# Shaping a nanobody against a Blastococcus YCII-related protein

The target is a YCII-related domain-containing protein from an unclassified Blastococcus.

Target sequence: MAHYAVIWQYTEDQQVLNDAKAAHGVYLRELVSRGKIREAGPWQDGSGALLIFDVGDETELKALLEEDPYTSQGVVRQEQIFPWKVVIGPLAP

Starting nanobody, numbered sequentially along the chain: DVQLQASGGGSVQAGGSLRLSCVASQNVLLFSVMGWYRQVPGSQRERVALIGRRVIDYAGSVEGRFTISRDNAKNSIYLQMNNLKPEDSAVYYCRAFRGEVYWGQGTQVTVSS

Co-folded model of the target and the binder:
């Protein structure tokens, strides 16, 4: 019941990215179907991504991030997590 | 320690069917994603089919002919391969994701004209 903004910077190794991409997509679609991710997508230049989570707390968030194939395969070079309050927009209470 | 055992490969004529099995040493629901990849000598492994808890993904070249499924009681995933073509000939590998990436040993599929 808390929102988190997660910002990723990806590896520059395109082979690593391409090898993990489909499994990552399956995982994210699973999380969306469970209401855990509200939005997710890469930057337009493909260098990283923004993911918006709706989870119970940061402990749950970190567990979900650890299970992502991108984490398993070393795609994520840098990860920033921001607790986030939704004030305006379709996600606002 | 996670172990994956793939089996069910063999030789068939074009148009035939095979069913691959992958048995995990742990509950298959503990993996975020599992699936099948294949490799022809001299090429990189390519995705064939992936399964999460409910989401399924197929490579375009096998869509409509292959079906991935899971049996939780047997800690297994399966790949039912129908209407096989010579270009489906490859070594097929089971793969799983949970904190780390795990591969099974390959099983050879050979489809003759």
């Amino acid at each position: 019941m808390a929102h988190y903004a997660v910002i990723w910077q990806y590896t520059e190794d395109q082979q690593v990215l391409n090898d993990a991409k489909a499994a990552h997509g399956v995982y994210l679609r699973e999380l969306v179907s469970r209401g855990k991710i509200r939005e997710a997508g890469p930057w337009q230049d493909g260098s990283g991504a923004l993911l918006i989570f709706d989870v119970g707390d940061e402990t749950e968030l970190k567990a979900l991030l650890e299970e992502d194939p991108y984490t398993s395969q070393g795609v994520v070079r840098q990860e920033q997590i921001f607790p986030w309050k939704v004030v305006i927009g379709p996600l606002a209470p | 320690d996670v172990q994956l055992q793939a089996s069910g490969g063999g030789s068939v004529q074009a148009g035939g069917s095979l069913r691959l099995s992958c048995v995990a040493s742990q509950n298959v629901l503990l993996f975020s994603v599992m699936g099948w990849y294949r490799q022809v000598p001299g090429s990189q492994r390519e995705r064939v089919a992936l399964i999460g808890r409910r989401v399924i993904d197929y490579a375009g070249s096998v869509e409509g002919r292959f079906t991935i499924s899971r049996d939780n009681a047997k800690n297994s995933i399966y790949l039912q391969m129908n209407n096989l073509k010579p270009e489906d000939s490859a070594v097929y590998y089971c793969r799983a994701f949970r904190g780390e990436v795990y591969w099974g040993q390959g099983t050879q599929v050979t489809v003759s004209s």

All structures and outcomes here are computed predictions, and none is measured in an experiment.

## The CDR2 and CDR3 contacts

What does Val55Leu do in the binder's CDR2?

Val55 rests against target Val26, Arg29 and Glu30, and its backbone hydrogen-bonds to Glu30. Leucine is predicted to destabilize the complex severely, so the starting nanobody remains the working design. No reliable binding pose emerges, which may mean that the site cannot accommodate a longer, differently branched side chain.

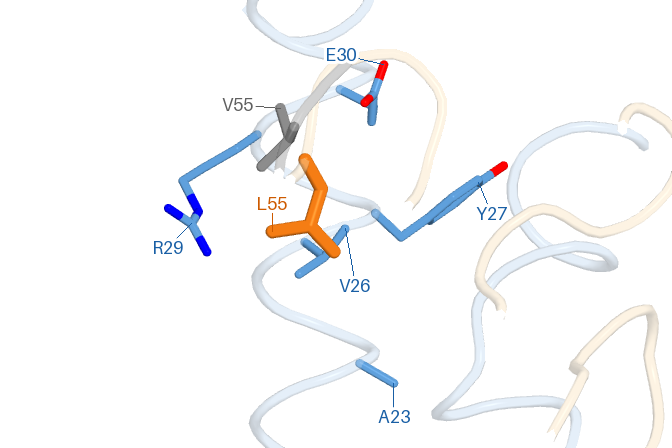
Val55Leu is overlaid on the earlier pose, with the old side chain gray, the new one orange, and target residues including Val26, Arg29 and Glu30 blue. Here and below, any dashes link polar atoms that lie close in one sampled model; some don't hold up in repeat predictions, and the text doesn't count them.

What happens with Val55Leu + Phe97Tyr?

This step pairs the same valine replacement with a mutation in CDR3, where Phe97 touches target Ala23, Pro69 and Gln73. The pair is expected to reduce affinity sharply and is dropped. The binder cannot be placed with confidence, but Val55Leu does that alone, so little can be inferred about the tyrosine.

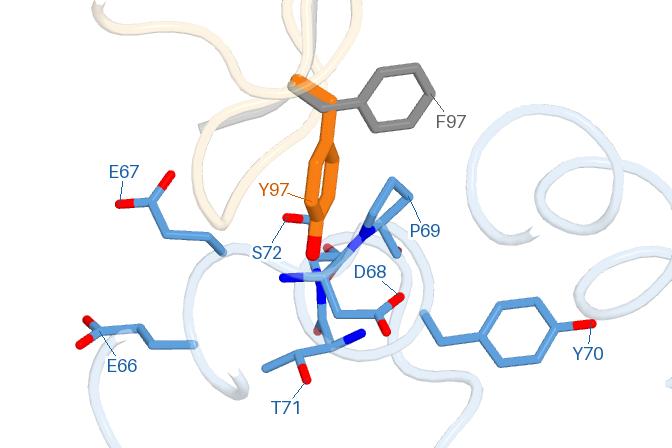
Phe97Tyr is laid onto the earlier pose beside target residues Glu66 through Ser72.

And Phe97Tyr on its own?

The mutation adds a hydroxyl to the binder ring that meets target Ala23, Pro69 and Gln73. It is predicted to stabilize the complex and enters the working design. Tyr97 keeps those contacts, reaches target Ser72 and hydrogen-bonds to Gln73, while the backbone of binder Gly99 gains a hydrogen bond to target Glu67. Tyrosine probably suits this mixed patch by offering a ring to its nonpolar part and a hydroxyl to its polar edge.

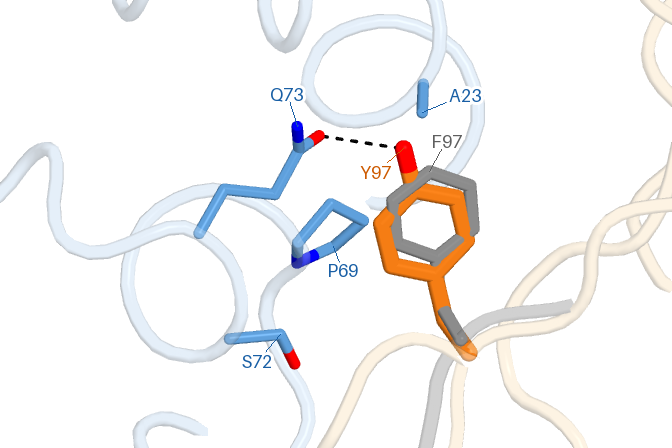
Phe97Tyr is shown with target Ala23, Pro69, Ser72 and Gln73.

How does CDR3 respond to Gly99Asp?

Binder Gly99 makes backbone hydrogen bonds to target Glu67 and Ser72. Aspartate here is expected to reduce affinity greatly, and glycine stays. Asp99 only grazes target Glu66 and Ser72, and binder Tyr97 loses its contact with Ser72, although binder Arg98 gains a backbone hydrogen bond to that serine. The loop may need glycine's flexibility, and the target's nearby glutamates probably repel the added negative charge.

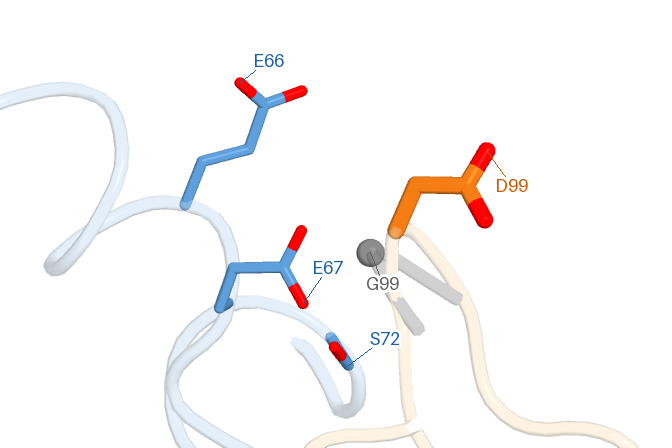
Gly99Asp appears beside target Glu66, Glu67 and Ser72.

What comes of Ser32Phe + Val55Arg?

In CDR1, Ser32 lies against target Tyr27 and Glu67 and hydrogen-bonds to the Glu67 backbone, while binder Val55 covers target Val26, Arg29 and Glu30. Together the mutations are predicted to destabilize the complex strongly, and neither is kept. The pose becomes uncertain. Either bulky side chain could crowd the interface, and this step cannot separate their effects.

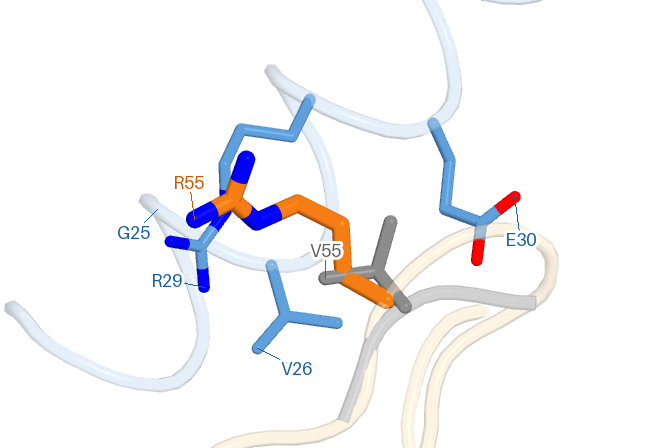
Val55Arg is superimposed on the earlier pose near target Gly25, Val26, Arg29 and Glu30.

What about a negative charge, with Val55Asp?

Binder Val55 offers a nonpolar surface to target Val26, Arg29 and Glu30. Replacing it with aspartate is expected to reduce affinity by a wide margin, so valine is retained. Asp55 forms a salt bridge with target Arg29, and binder Arg53 forms one with target Glu30. However, position 55 loses its hold on Val26 and Glu30, and the backbone hydrogen bonds from binder Arg54 to target Glu30 and from binder Gly99 to target Glu67 disappear. The new charge pairs apparently cannot make up for the lost fit.

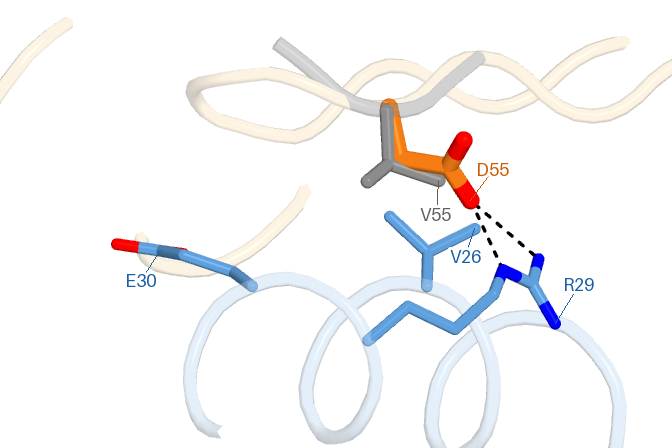
Val55Asp is drawn with target Val26, Arg29 and Glu30.

How does Tyr97Asn fare?

Binder Tyr97 spans target Ala23, Pro69, Ser72 and Gln73, with a hydrogen bond to the last. Asparagine is predicted to destabilize the complex greatly and is set aside. The modelled binder finds no dependable position, plausibly because a small amide can form hydrogen bonds but cannot replace the ring's broad surface.

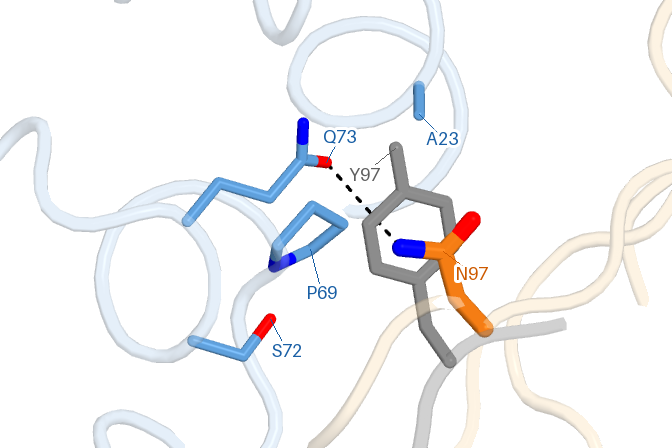
Tyr97Asn is seen among target Ala23, Pro69, Ser72 and Gln73.

## Along the target helix from Asp19 to Glu30

What does Asp57Trp change?

In the working design, Asp57 of CDR2 leans on target Val26, without the salt bridge to target Arg29 seen in the starting model. Tryptophan is expected to reduce affinity steeply and is not adopted. With no trustworthy pose, the cause is uncertain, though the large indole may not fit against the helix.

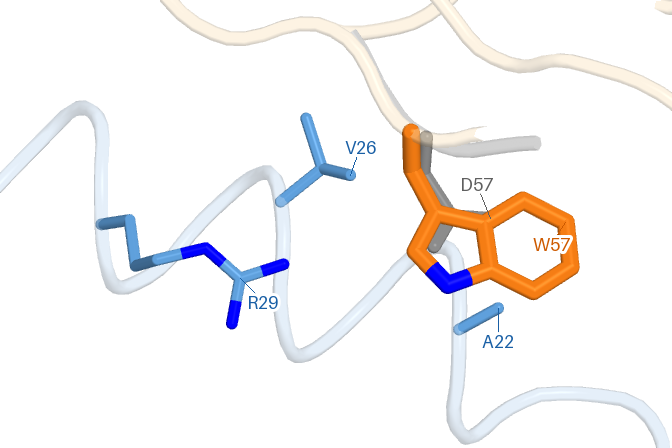
Asp57Trp is shown near target Ala22, Val26 and Arg29.

What follows from Arg95Gly + Glu100Arg?

Binder Arg95 forms a salt bridge with target Asp19 and a hydrogen bond with Gln73, whereas binder Glu100 only brushes target Ser72. This step is predicted to destabilize the complex severely and is discarded. Gly95 makes no lasting contact, and Arg100 merely skims Ser72 and Gln73. Binder Tyr97 also loses its Ser72 contact and Gln73 hydrogen bond, and binder Gly99 its bond to Ser72. Removing Arg95 may loosen the whole loop, but neither mutation is tested alone.

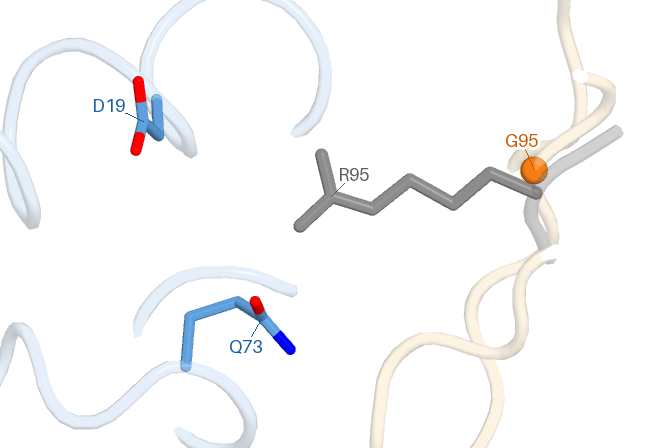
Arg95Gly appears with target Asp19 and Gln73.

What is the effect of Val33Ala in CDR1?

Binder Val33 sits on a hydrophobic patch made by target Ala23, Val26 and Tyr27. Trimming it is expected to reduce affinity drastically, so the working design is unchanged. No convincing arrangement of the complex results. Alanine is probably too short to cover the patch.

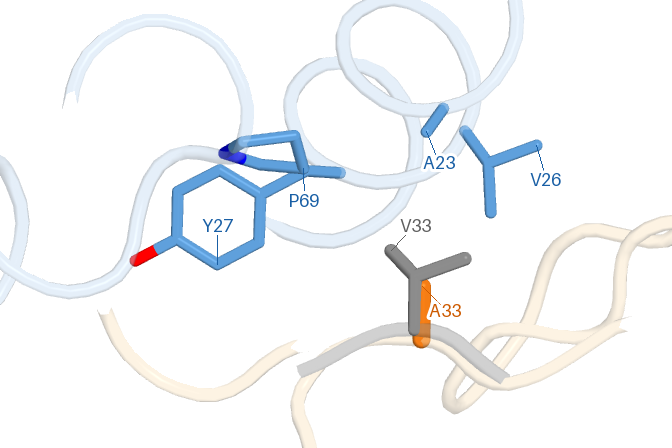
Val33Ala is overlaid on the earlier pose with target Ala23, Val26, Tyr27 and Pro69.

Where does Leu50Trp + Gly99Ser lead?

Binder Leu50 contacts target Ala22, Ala23 and Val26, and binder Gly99 bonds through its backbone to target Glu67 and Ser72. The combination is predicted to destabilize the complex strongly and is left behind. The binder's placement is unresolved. Tryptophan could crowd the helix and serine could restrict the loop, but their separate shares are unknown.

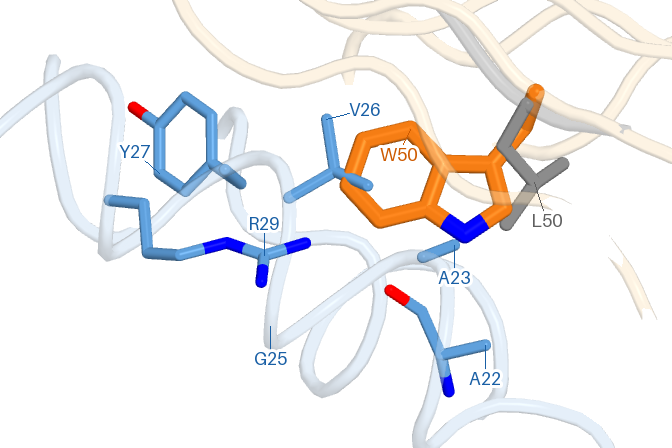
Leu50Trp is laid onto the earlier pose near target residues including Ala22, Ala23 and Val26.

What does Gly52Ala + Glu100Lys do?

Both binder residues are only lightly engaged, Gly52 with target Val26 and Glu30, and Glu100 with target Ser72. The pair is expected to enhance affinity, and both mutations join Phe97Tyr in the working design. Ala52 now nestles against Glu30, while Lys100 still only brushes Ser72. Binder Val33 loses contact with target Ala23, and binder Arg53 loses its backbone hydrogen bond to Glu30. The added methyl may fill a small gap, and lysine may better suit the acidic surface around target Glu66 and Glu67, but neither mutation can be credited alone.

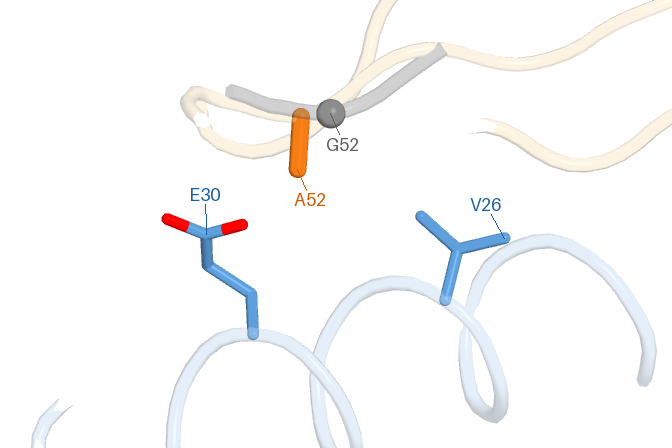
Gly52Ala is shown beside target Val26 and Glu30.

## The side chains facing target Pro69 and Val26

How does Tyr97Leu compare?

Binder Tyr97 still lies across target Ala23, Pro69, Ser72 and Gln73 and hydrogen-bonds to Gln73. Leucine is predicted to destabilize the complex greatly, so tyrosine stays. Leu97 reaches only Pro69 and Gln73. Binder Arg95 also loses its salt bridge to target Asp19, and binder Gly99 its bond to Ser72. Taken with the asparagine result, this suggests that the site needs an aromatic ring's shape and reach.

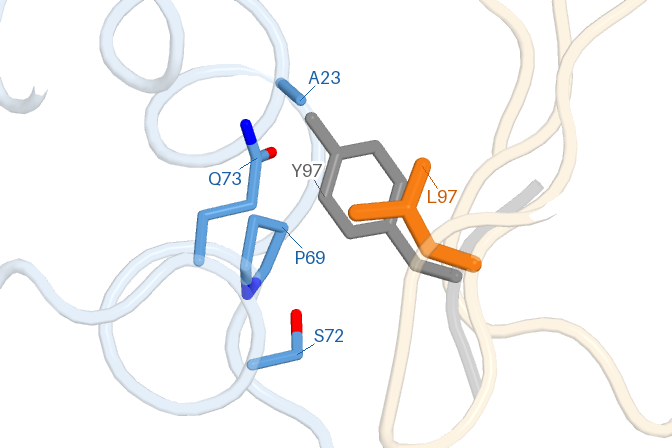
Tyr97Leu is drawn with target Ala23, Pro69, Ser72 and Gln73.

What happens with Leu50Met?

Binder Leu50 fits against target Ala22, Ala23 and Val26. Although methionine is also hydrophobic, it is expected to reduce affinity sharply and is not kept. Met50 holds Ala23 and Val26 but lets go of Ala22, and the bond from binder Gly99 to target Ser72 is lost. These modest changes do not fully explain so large an effect, though leucine's branched shape may match the helix better.

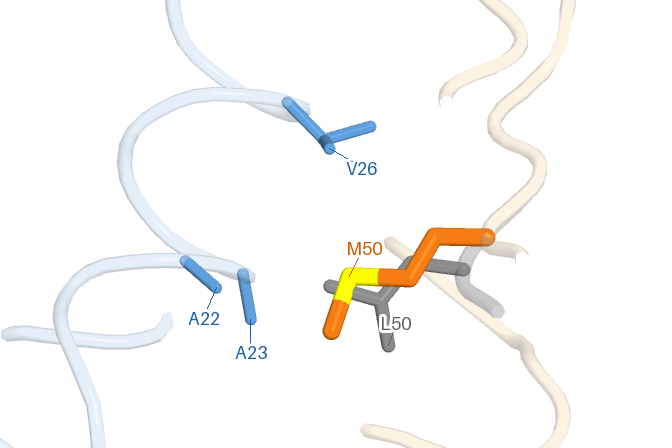
Leu50Met appears against target Ala22, Ala23 and Val26.

How does Asp57Ser turn out?

In the current working design, binder Asp57 touches target Val26 and again forms a salt bridge with Arg29. Serine is predicted to destabilize the complex, so aspartate remains. Ser57 hardly reaches Val26 and has no charge to pair with Arg29, and binder Val33 also slips off Val26. Aspartate probably contributes through both its size and its charge.

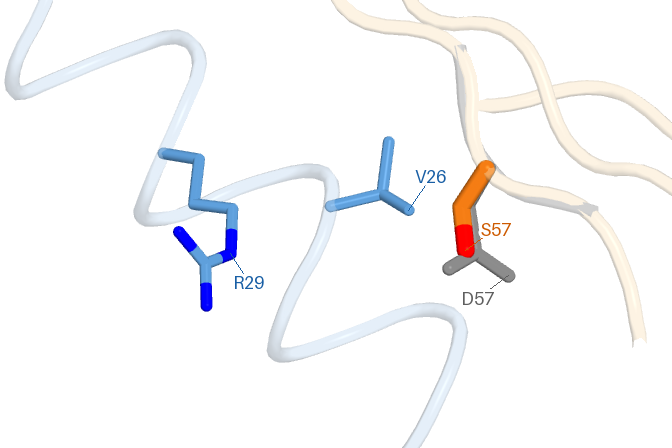
Asp57Ser is seen with target Val26 and Arg29.

What does Val55Asn bring?

Binder Val55 continues to contact target Val26, Arg29 and Glu30, with its backbone bonded to Glu30. Asparagine is expected to reduce affinity and is not carried forward. Asn55 keeps the Arg29 contact and that bond, and adds a hydrogen bond to the Glu30 backbone. Yet close packing with Val26 and Glu30 is gone, along with the salt bridge from binder Asp57 to Arg29 and the bond from binder Gly99 to target Glu67. As with aspartate, a new polar interaction seems a poor trade for valine's compact, nonpolar fit.

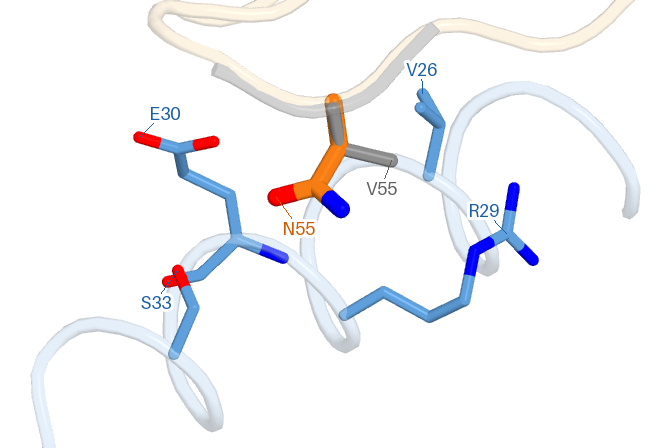
Val55Asn is shown with target Val26, Arg29, Glu30 and Ser33.

## The interface as a whole

The best design carries Gly52Ala + Phe97Tyr + Glu100Lys, which together are predicted to stabilize the complex greatly relative to the start. Its interface is modelled with confidence.

Final sequence: DVQLQASGGGSVQAGGSLRLSCVASQNVLLFSVMGWYRQVPGSQRERVALIARRVIDYAGSVEGRFTISRDNAKNSIYLQMNNLKPEDSAVYYCRAYRGKVYWGQGTQVTVSS

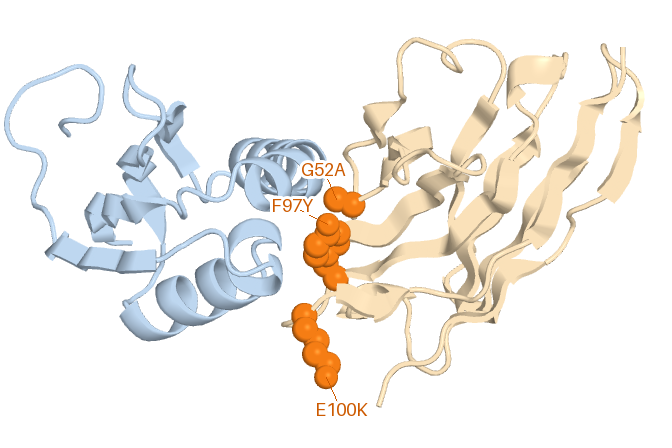
The whole final complex is shown with the target pale blue, the binder pale orange and the side chains that differ from the start as orange spheres.

Against the target helix bearing Ala22, Ala23, Val26 and Tyr27, the predictions favor branched hydrophobic side chains of closely matched size: the binder's Val33, Leu50 and Val55. Over target Pro69, Ser72 and Gln73, they favor an aromatic ring at binder position 97, with tyrosine preferred to phenylalanine.

Around this core, the favored design pairs binder Arg95 with target Asp19 and binder Asp57 with target Arg29. The binder's small Ser32 and Gly99 hydrogen-bond to target Glu67, and its Ala52 and Lys100 are supported as a pair. The evidence for keeping Ser32 and Arg95 likewise rests on their contacts and on combined mutations.

The predictions argue against adding bulky side chains along the helix, shrinking binder Val33 or Asp57, removing the ring at position 97, or placing an acid at position 99. They also disfavor gaining a salt bridge or hydrogen bond at position 55 at the cost of its hydrophobic packing.